The target is UPF0102 protein DD619_00175, from Alphaproteobacteria.

Target sequence: MNNYHSGKWAEFLARMYLRLHGYRIIAKNITVGRGTTAGEIDIIACRHKCLVFAEVKKRRTLDEAAYAITRKQQLRLIKGAEVFAGSHPEYKNYDLRFDAILVRLPFTVKHLPNAWTA

Starting binder: QFFAPFRNEEDFQRFFRRLVLLFLRAKERYFRRHGGEDFDDIFDDDEFEEFMLRLAIRVMAKARRFGLLQ

Backbone model:
């Protein structure tokens, strides 16, 4: 099976995982912001008045201590989330949350809610 | 929350693993019916994703009816 091309498979599994936990997928692989401050967000989802910005990481193990997202990437995602929330007043009363979703191919997903904060 | 039939994440993961195998079989069937070659993009295809979500919902409903989920 050539699903090891496979970032797309991992992202699909992550979205399906979230949908099966009651999240609605609002956007996938979206660029937010303009020019040199633009950032890509893998998944924007919501559940229970919480707007979730998630990054998908493909890993050989699910040890979360080994898979921390870098601070540089965290700051880009935070900036993107602020831009997205500012342009979508329908979410003005939502809590914002930054998640990591670790995927160990072929089948395993570990969801890390609140993986970083602004 | 309509998808809370699992007592814990471990039970969900066992079910999810089986569901993923069904996704892979359904992917082959879907690909055969709709033609095309470049399967790298199929995982971004909204129609494919909705098809797979509906499959997952049917499988969960069947499992609950047969007492395999709470």
């Amino acid at each position: 099976m050539n699903n090891y091309h496979s970032g797309k498979w991992a992202e699909f599994l992550a979205r399906m995982y979230l949908r099966l936990h009651g999240y609605r997928i609002i956007a996938k692989n979206i660029t937010v912001g303009r020019g040199t401050t633009a950032g890509e967000i893998d998944i924007i989802a919501c559940r229970h008045k919480c707007l979730v910005f998630a990054e998908v990481k493909k890993r050989r193990t699910l040890d979360e201590a080994a898979y921390a997202i870098t601070r540089k990437q965290q700051l880009r995602l935070i900036k993107g989330a602020e831009v997205f929330a500012g342009s979508h007043p329908e979410y003005k009363n939502y809590d914002l949350r930054f998640d990591a979703i670790l995927v160990r191919l072929p089948f395993t997903v570990k969801h890390l809610p609140n993986a970083w904060t602004a | 929350q309509f998808f809370a039939p699992f007592r814990n994440e471990e039970d969900f993961q066992r079910f999810f693993r089986r569901l993923v195998l069904l996704f892979l079989r359904a992917k082959e069937r879907y690909f055969r019916r709709h033609g095309g070659e470049d399967f790298d993009d199929i995982f971004d295809d909204d129609e494919f994703e909705e098809f797979m979500l509906r499959l997952a919902i049917r499988v969960m409903a069947k499992a609950r009816r047969f007492g395999l989920l709470q």

All structures and binding effects here are model predictions, not experimental measurements.

## Round 1: Position 40

The binder's D40, in its second helix, only grazes the target's H5 and K8. Would you expect D to N at position 40 to help engagement?

No, predicted engagement seems unaffected, so the starting design remains the parent, the best so far on which each round builds. The asparagine rests against H5 and forms a hydrogen bond with it, but a new bond need not bring a net gain.

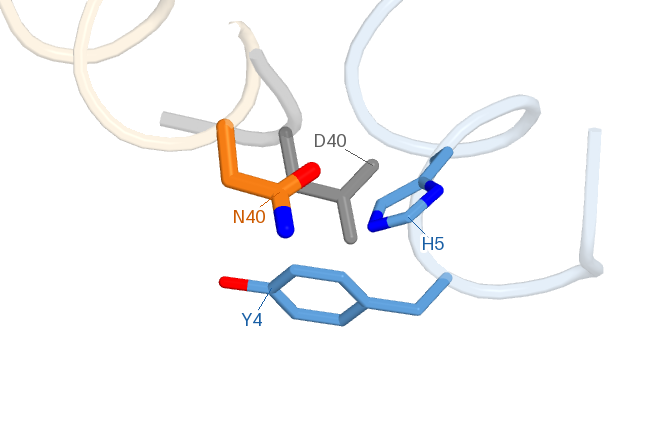
D to N at position 40 near the target's Y4 and H5, with the old side chain gray, the new one orange and target residues blue. Here and below, any dashes link polar atoms that lie close in one sampled model; the text goes by what most predictions agree on, which may be fewer bonds.

## Round 2: Position 12

In the first helix, the binder's F12 lies against the target's Y17, L20 and H21. Does F to Y at position 12 give better affinity than the parent has?

No, predicted affinity is poorer, and the mutation is dropped. Tyrosine keeps Y17 and H21 but loses L20, while the binder's E9 loses its hydrogen bond to H21. The added hydroxyl may keep the ring from settling against the nonpolar leucine.

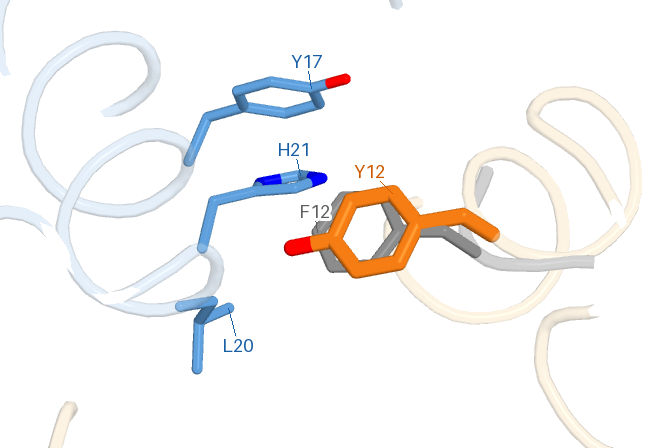
F to Y at position 12, with the target's Y17, L20 and H21.

## Round 3: Position 23

Farther along that helix, the binder's F23 nestles against the target's F12 and M16. F to Y at position 23: keep or toss, binding-wise?

Toss; predicted binding worsens sharply. The tyrosine has no lasting contact with the target, and the binder's L53 loses M16 too. This greasy patch probably offers neither room nor a partner for a hydroxyl.

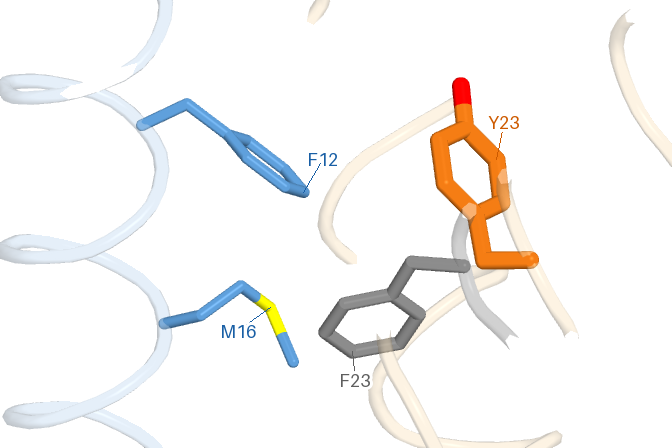
F to Y at position 23, with the target's F12 and M16.

## Round 4: Position 27

One helical turn on, the binder's K27 makes no consistent contact with the target. Does K to F at position 27 damage the interface?

No, it is predicted to benefit binding, and this design becomes the parent. The new ring sits against the target's W9. Trading a flexible, charged side chain for an aromatic one likely extends the hydrophobic interface over the tryptophan.

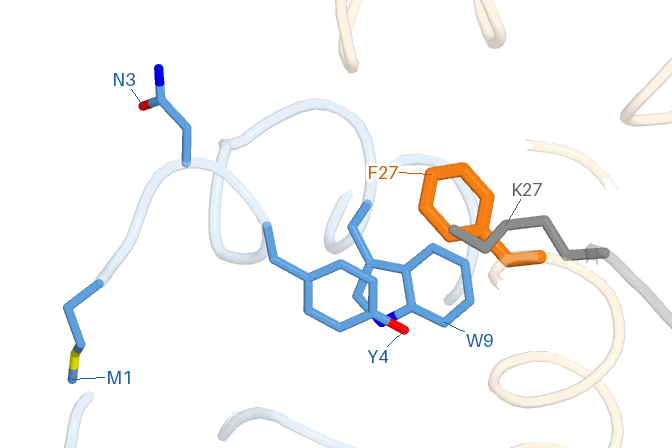
K to F at position 27, with the target's M1, N3, Y4 and W9.

## Round 5: Position 12 again

The binder's F12 still meets the target's Y17, L20 and H21. Would you expect F to H at position 12 to help engagement?

No, it should hinder engagement in the model, so phenylalanine stays. Histidine touches Y17 and forms a hydrogen bond with H21, but loses L20, as tyrosine did. The binder's E9 also gives up its hydrogen bonds to Y17 and H21. Both substitutions suggest that this site prefers a wholly nonpolar ring.

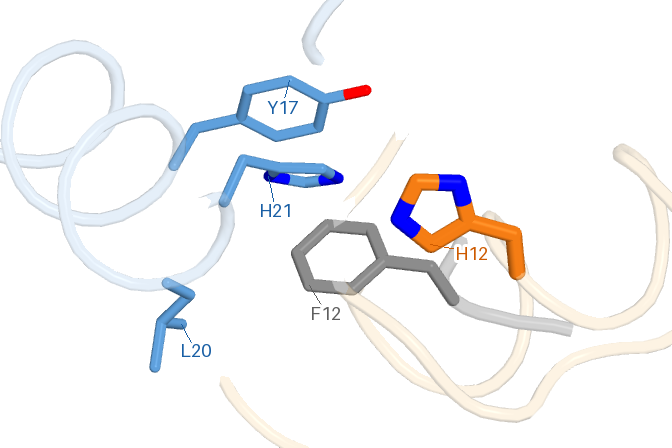
F to H at position 12, with the target's Y17, L20 and H21.

## Round 6: Positions 17, 39 and 53

The binder's R17 leans on the target's F107, its F39 on Y4, and its third-helix L53 on M16 and R19. Do R to Q at position 17, F to L at position 39 and L to M at position 53 together improve on the parent's affinity?

No, predicted affinity is about equal, and none is carried forward. Glutamine retains F107, leucine meets H5 instead of Y4, and methionine adds the target's L20 to the existing contacts. Each swap may be tolerated, or their effects may cancel.

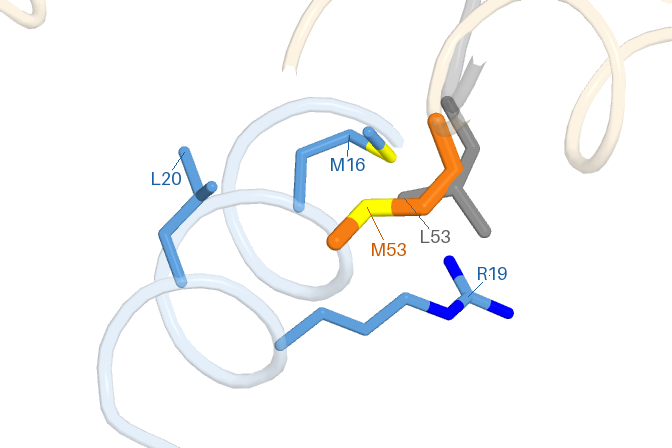
L to M at position 53, with the target's M16, R19 and L20.

## Round 7: Position 3

In the N-terminal loop, the binder's F3 touches the target's L20. F to G at position 3: keep or toss?

Either; predicted binding is essentially unaffected, and the parent stands. Glycine loses the contact, so this ring apparently contributes little, perhaps because other binder residues also cover L20.

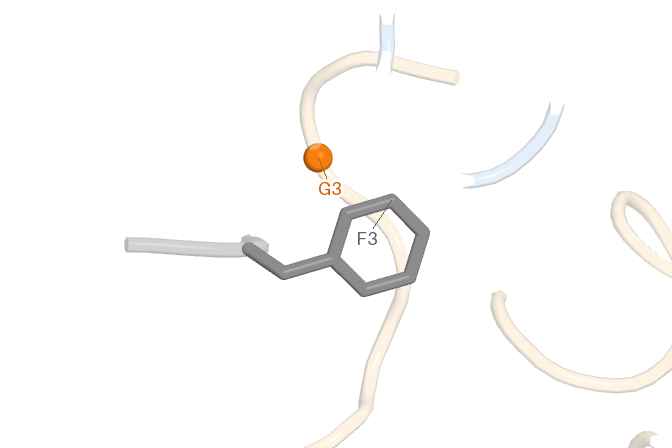
F to G at position 3, with the old binder overlaid on the new pose and no target residue close enough to draw.

## Round 8: Position 2

Next door, the binder's F2 has no regular partner on the target. Does F to T at position 2 harm the interface?

No, binding is predicted to hold, and the parent is unchanged. Threonine does not engage the target either, so there was probably little to lose.

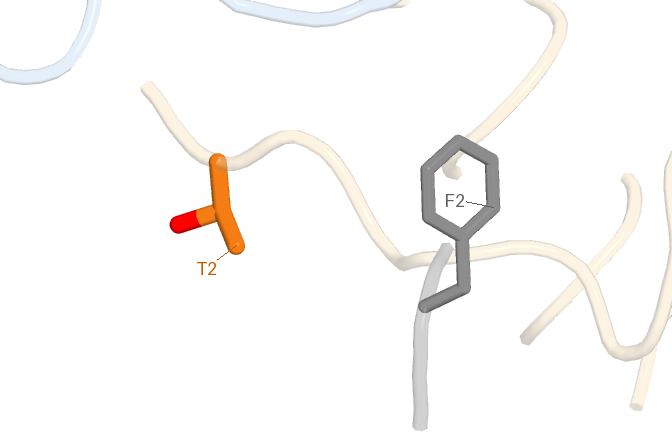
F to T at position 2, with the old binder overlaid on the new pose and no target residue near enough to show.

## Round 9: Position 46

In the third helix, the binder's D46 forms a salt bridge with the target's K28. Would you expect D to E at position 46 to help engagement?

No, modelled engagement is about the same, and aspartate stays. The longer glutamate keeps the charge but only brushes K28. That salt bridge seems to count for little, perhaps because the binder's E49 also pairs with K28.

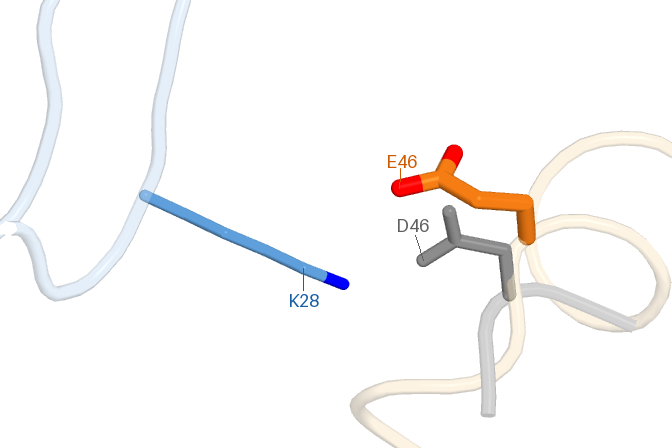
D to E at position 46, with the target's K28.

## Round 10: Position 20

Midway along the first helix, the binder's V20 fits against the target's L13 and F107. Does V to L at position 20 give better affinity than the parent has?

No, predicted affinity is far poorer, and valine stays. Leucine keeps both partners and reaches the target's W9 as well, so the contacts alone do not explain the drop. The extra carbon may crowd a space that is already full.

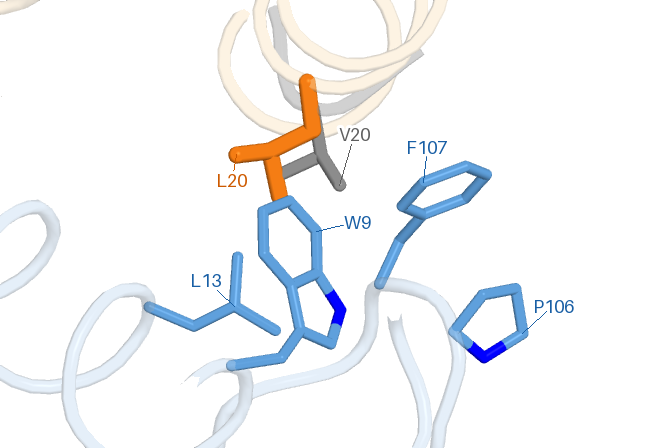
V to L at position 20, with the target's W9, L13, P106 and F107.

## Round 11: Positions 1, 44 and 53

The binder's Q1 stays clear of the target, its second-helix D44 forms a salt bridge with K8, and its L53 meets M16 and R19. Q to S at position 1, D to L at position 44 and L to A at position 53: keep or toss?

Keep; predicted binding improves, and all three enter the parent. Neither the serine nor the new leucine holds a target contact, while alanine still touches M16 and R19. Elsewhere, the binder's V20 gains the target's W9, F27 gains F12, and E49 gains M16. The helices may be seating more closely, but no single mutation can take the credit.

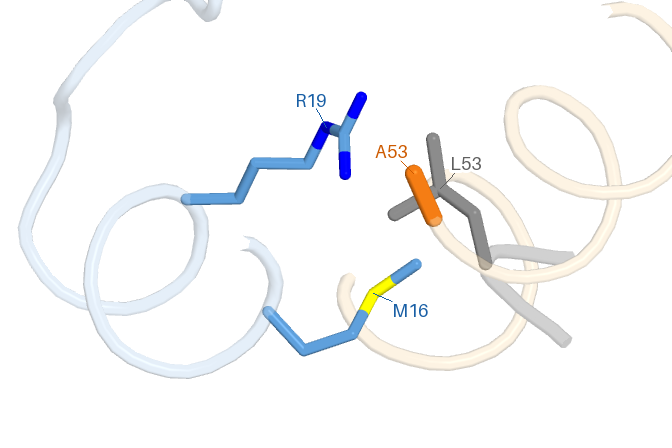
L to A at position 53, with the target's M16 and R19.

## Round 12: Position 60

Later in the third helix, the binder's M60 rests on the target's L20. Does M to E at position 60 damage the interface?

Yes, predicted binding suffers badly, and the mutation is discarded. Glutamate hardly reaches L20. It likely sacrifices hydrophobic contact while placing a charge beside a residue that cannot compensate for it.

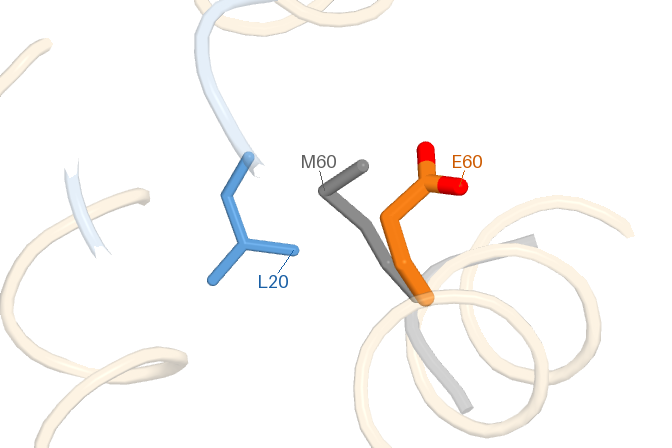
M to E at position 60, with the target's L20.

## Round 13: Position 20 again

The binder's V20 now touches the target's W9, L13 and F107. Would you expect V to I at position 20 to help engagement?

No, it is predicted to hinder engagement severely, so valine remains. Isoleucine has the same partners and shares valine's branching near the backbone. Like leucine, though, it is one carbon larger, which points to size as the problem.

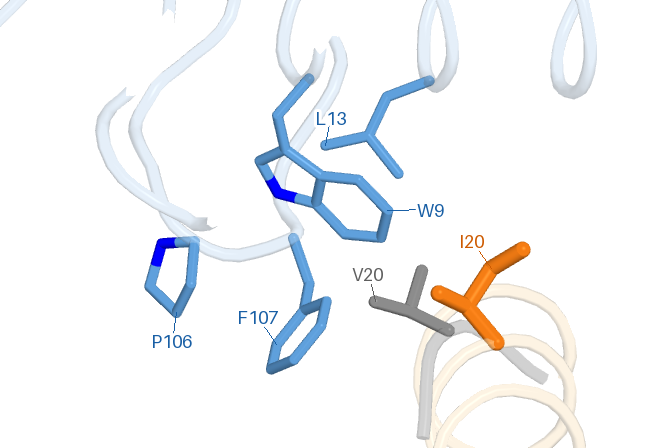
V to I at position 20, with the target's W9, L13, P106 and F107.

## Round 14: Positions 19, 23 and 27

The binder's L19 skims the target's L20, its F23 contacts F12 and M16, and its F27 contacts W9 and F12. Do L to I at position 19, F to L at position 23 and F to G at position 27 together give better affinity?

No, predicted affinity is poorer, and the parent is retained. Isoleucine still only skims L20, the new leucine keeps M16 but loses the target's F12, and glycine loses both partners. Removing two rings plausibly weakens the aromatic cluster, and glycine may loosen the helix, though the effects cannot be separated.

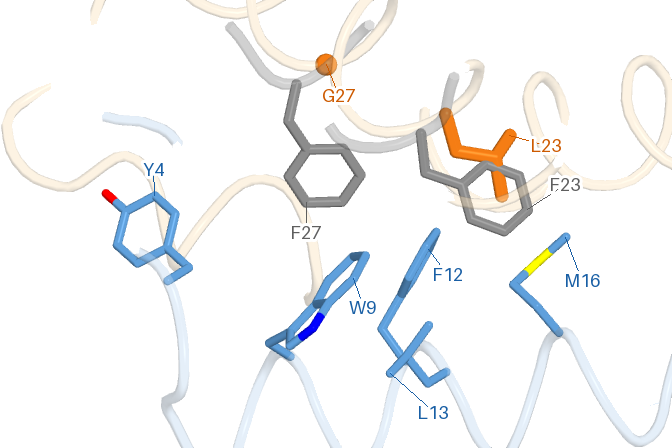
F to L at position 23 and F to G at position 27, with the target's Y4, W9, F12, L13 and M16.

## Round 15: Position 2 again

The binder's F2 remains without a stable target contact. F to Y at position 2: keep or toss?

Either; predicted binding hardly moves, so the parent stays. Tyrosine reaches the target's H21 and G22 to no clear benefit. Together with the threonine result, this suggests a permissive loop position.

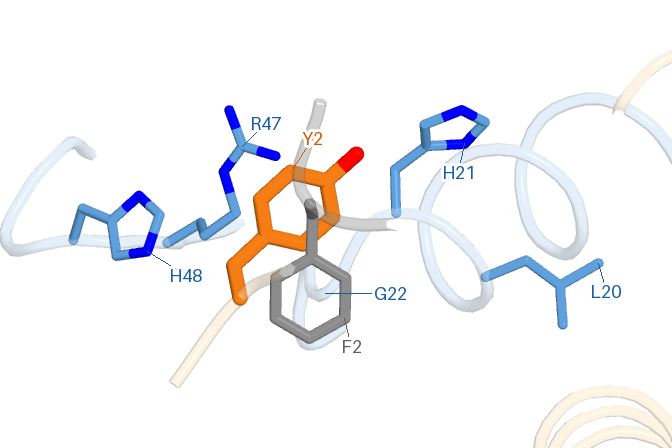
F to Y at position 2, with the old binder overlaid on the new pose and the target's L20, H21, G22, R47 and H48.

## Round 16: Position 24

The binder's L24, in the first helix, lies against the target's Y4 and W9. Does L to A at position 24 damage the interface?

No, the prediction is that binding benefits, and the mutation is kept. Alanine gives up W9 but still touches Y4, and its backbone now forms a hydrogen bond with that residue. The smaller side chain may let the tyrosine approach the helix more closely.

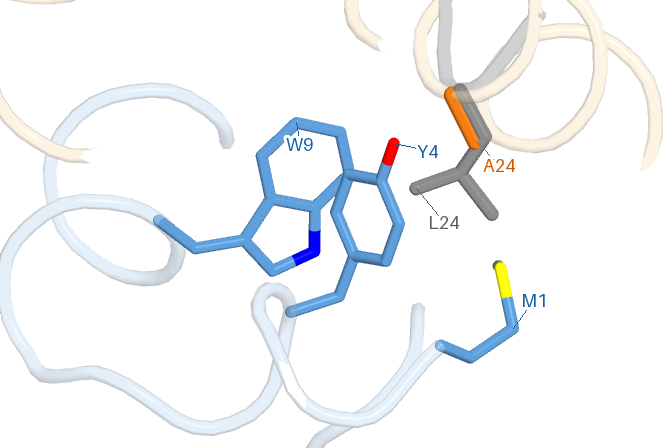
L to A at position 24, with the target's M1, Y4 and W9.

## What the target wants

The best design carries the mutations from rounds 4, 11 and 16. It is predicted to bind far better than the start, with a confidently modelled interface.

Final binder: SFFAPFRNEEDFQRFFRRLVLLFARAFERYFRRHGGEDFDDIFLDDEFEEFMARLAIRVMAKARRFGLLQ

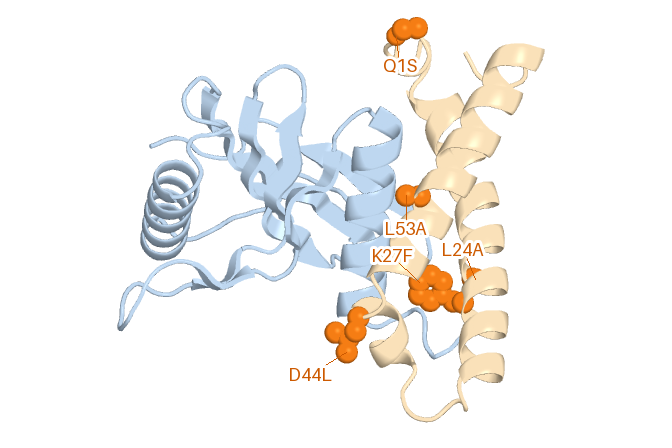
The final complex, with the target pale blue, the binder pale orange and side chains that differ from the start as orange spheres.

The predictions favor a closely fitted hydrophobic face on the binder's first helix. They prefer phenylalanine at position 12 against the target's Y17, L20 and H21, at position 23 against F12 and M16, and at position 27 against W9 and F12. Between these rings, smaller side chains fare better: valine at position 20 beside the target's L13 and F107, and alanine at position 24 beside Y4.

On the third helix, the model favors nonpolar methionine at position 60 against the target's L20, and accommodates alanine at position 53. The binder's F16 and F43 also make broad contacts, and its E49 pairs with the target's R15, R19 and K28, but these positions were never varied.

Binder positions 2, 3, 40 and 46 tolerate the changes tried, with no predicted gain. What the predictions warn against is a more polar ring at position 12 or 23, a negative charge at position 60, and even one extra carbon at position 20.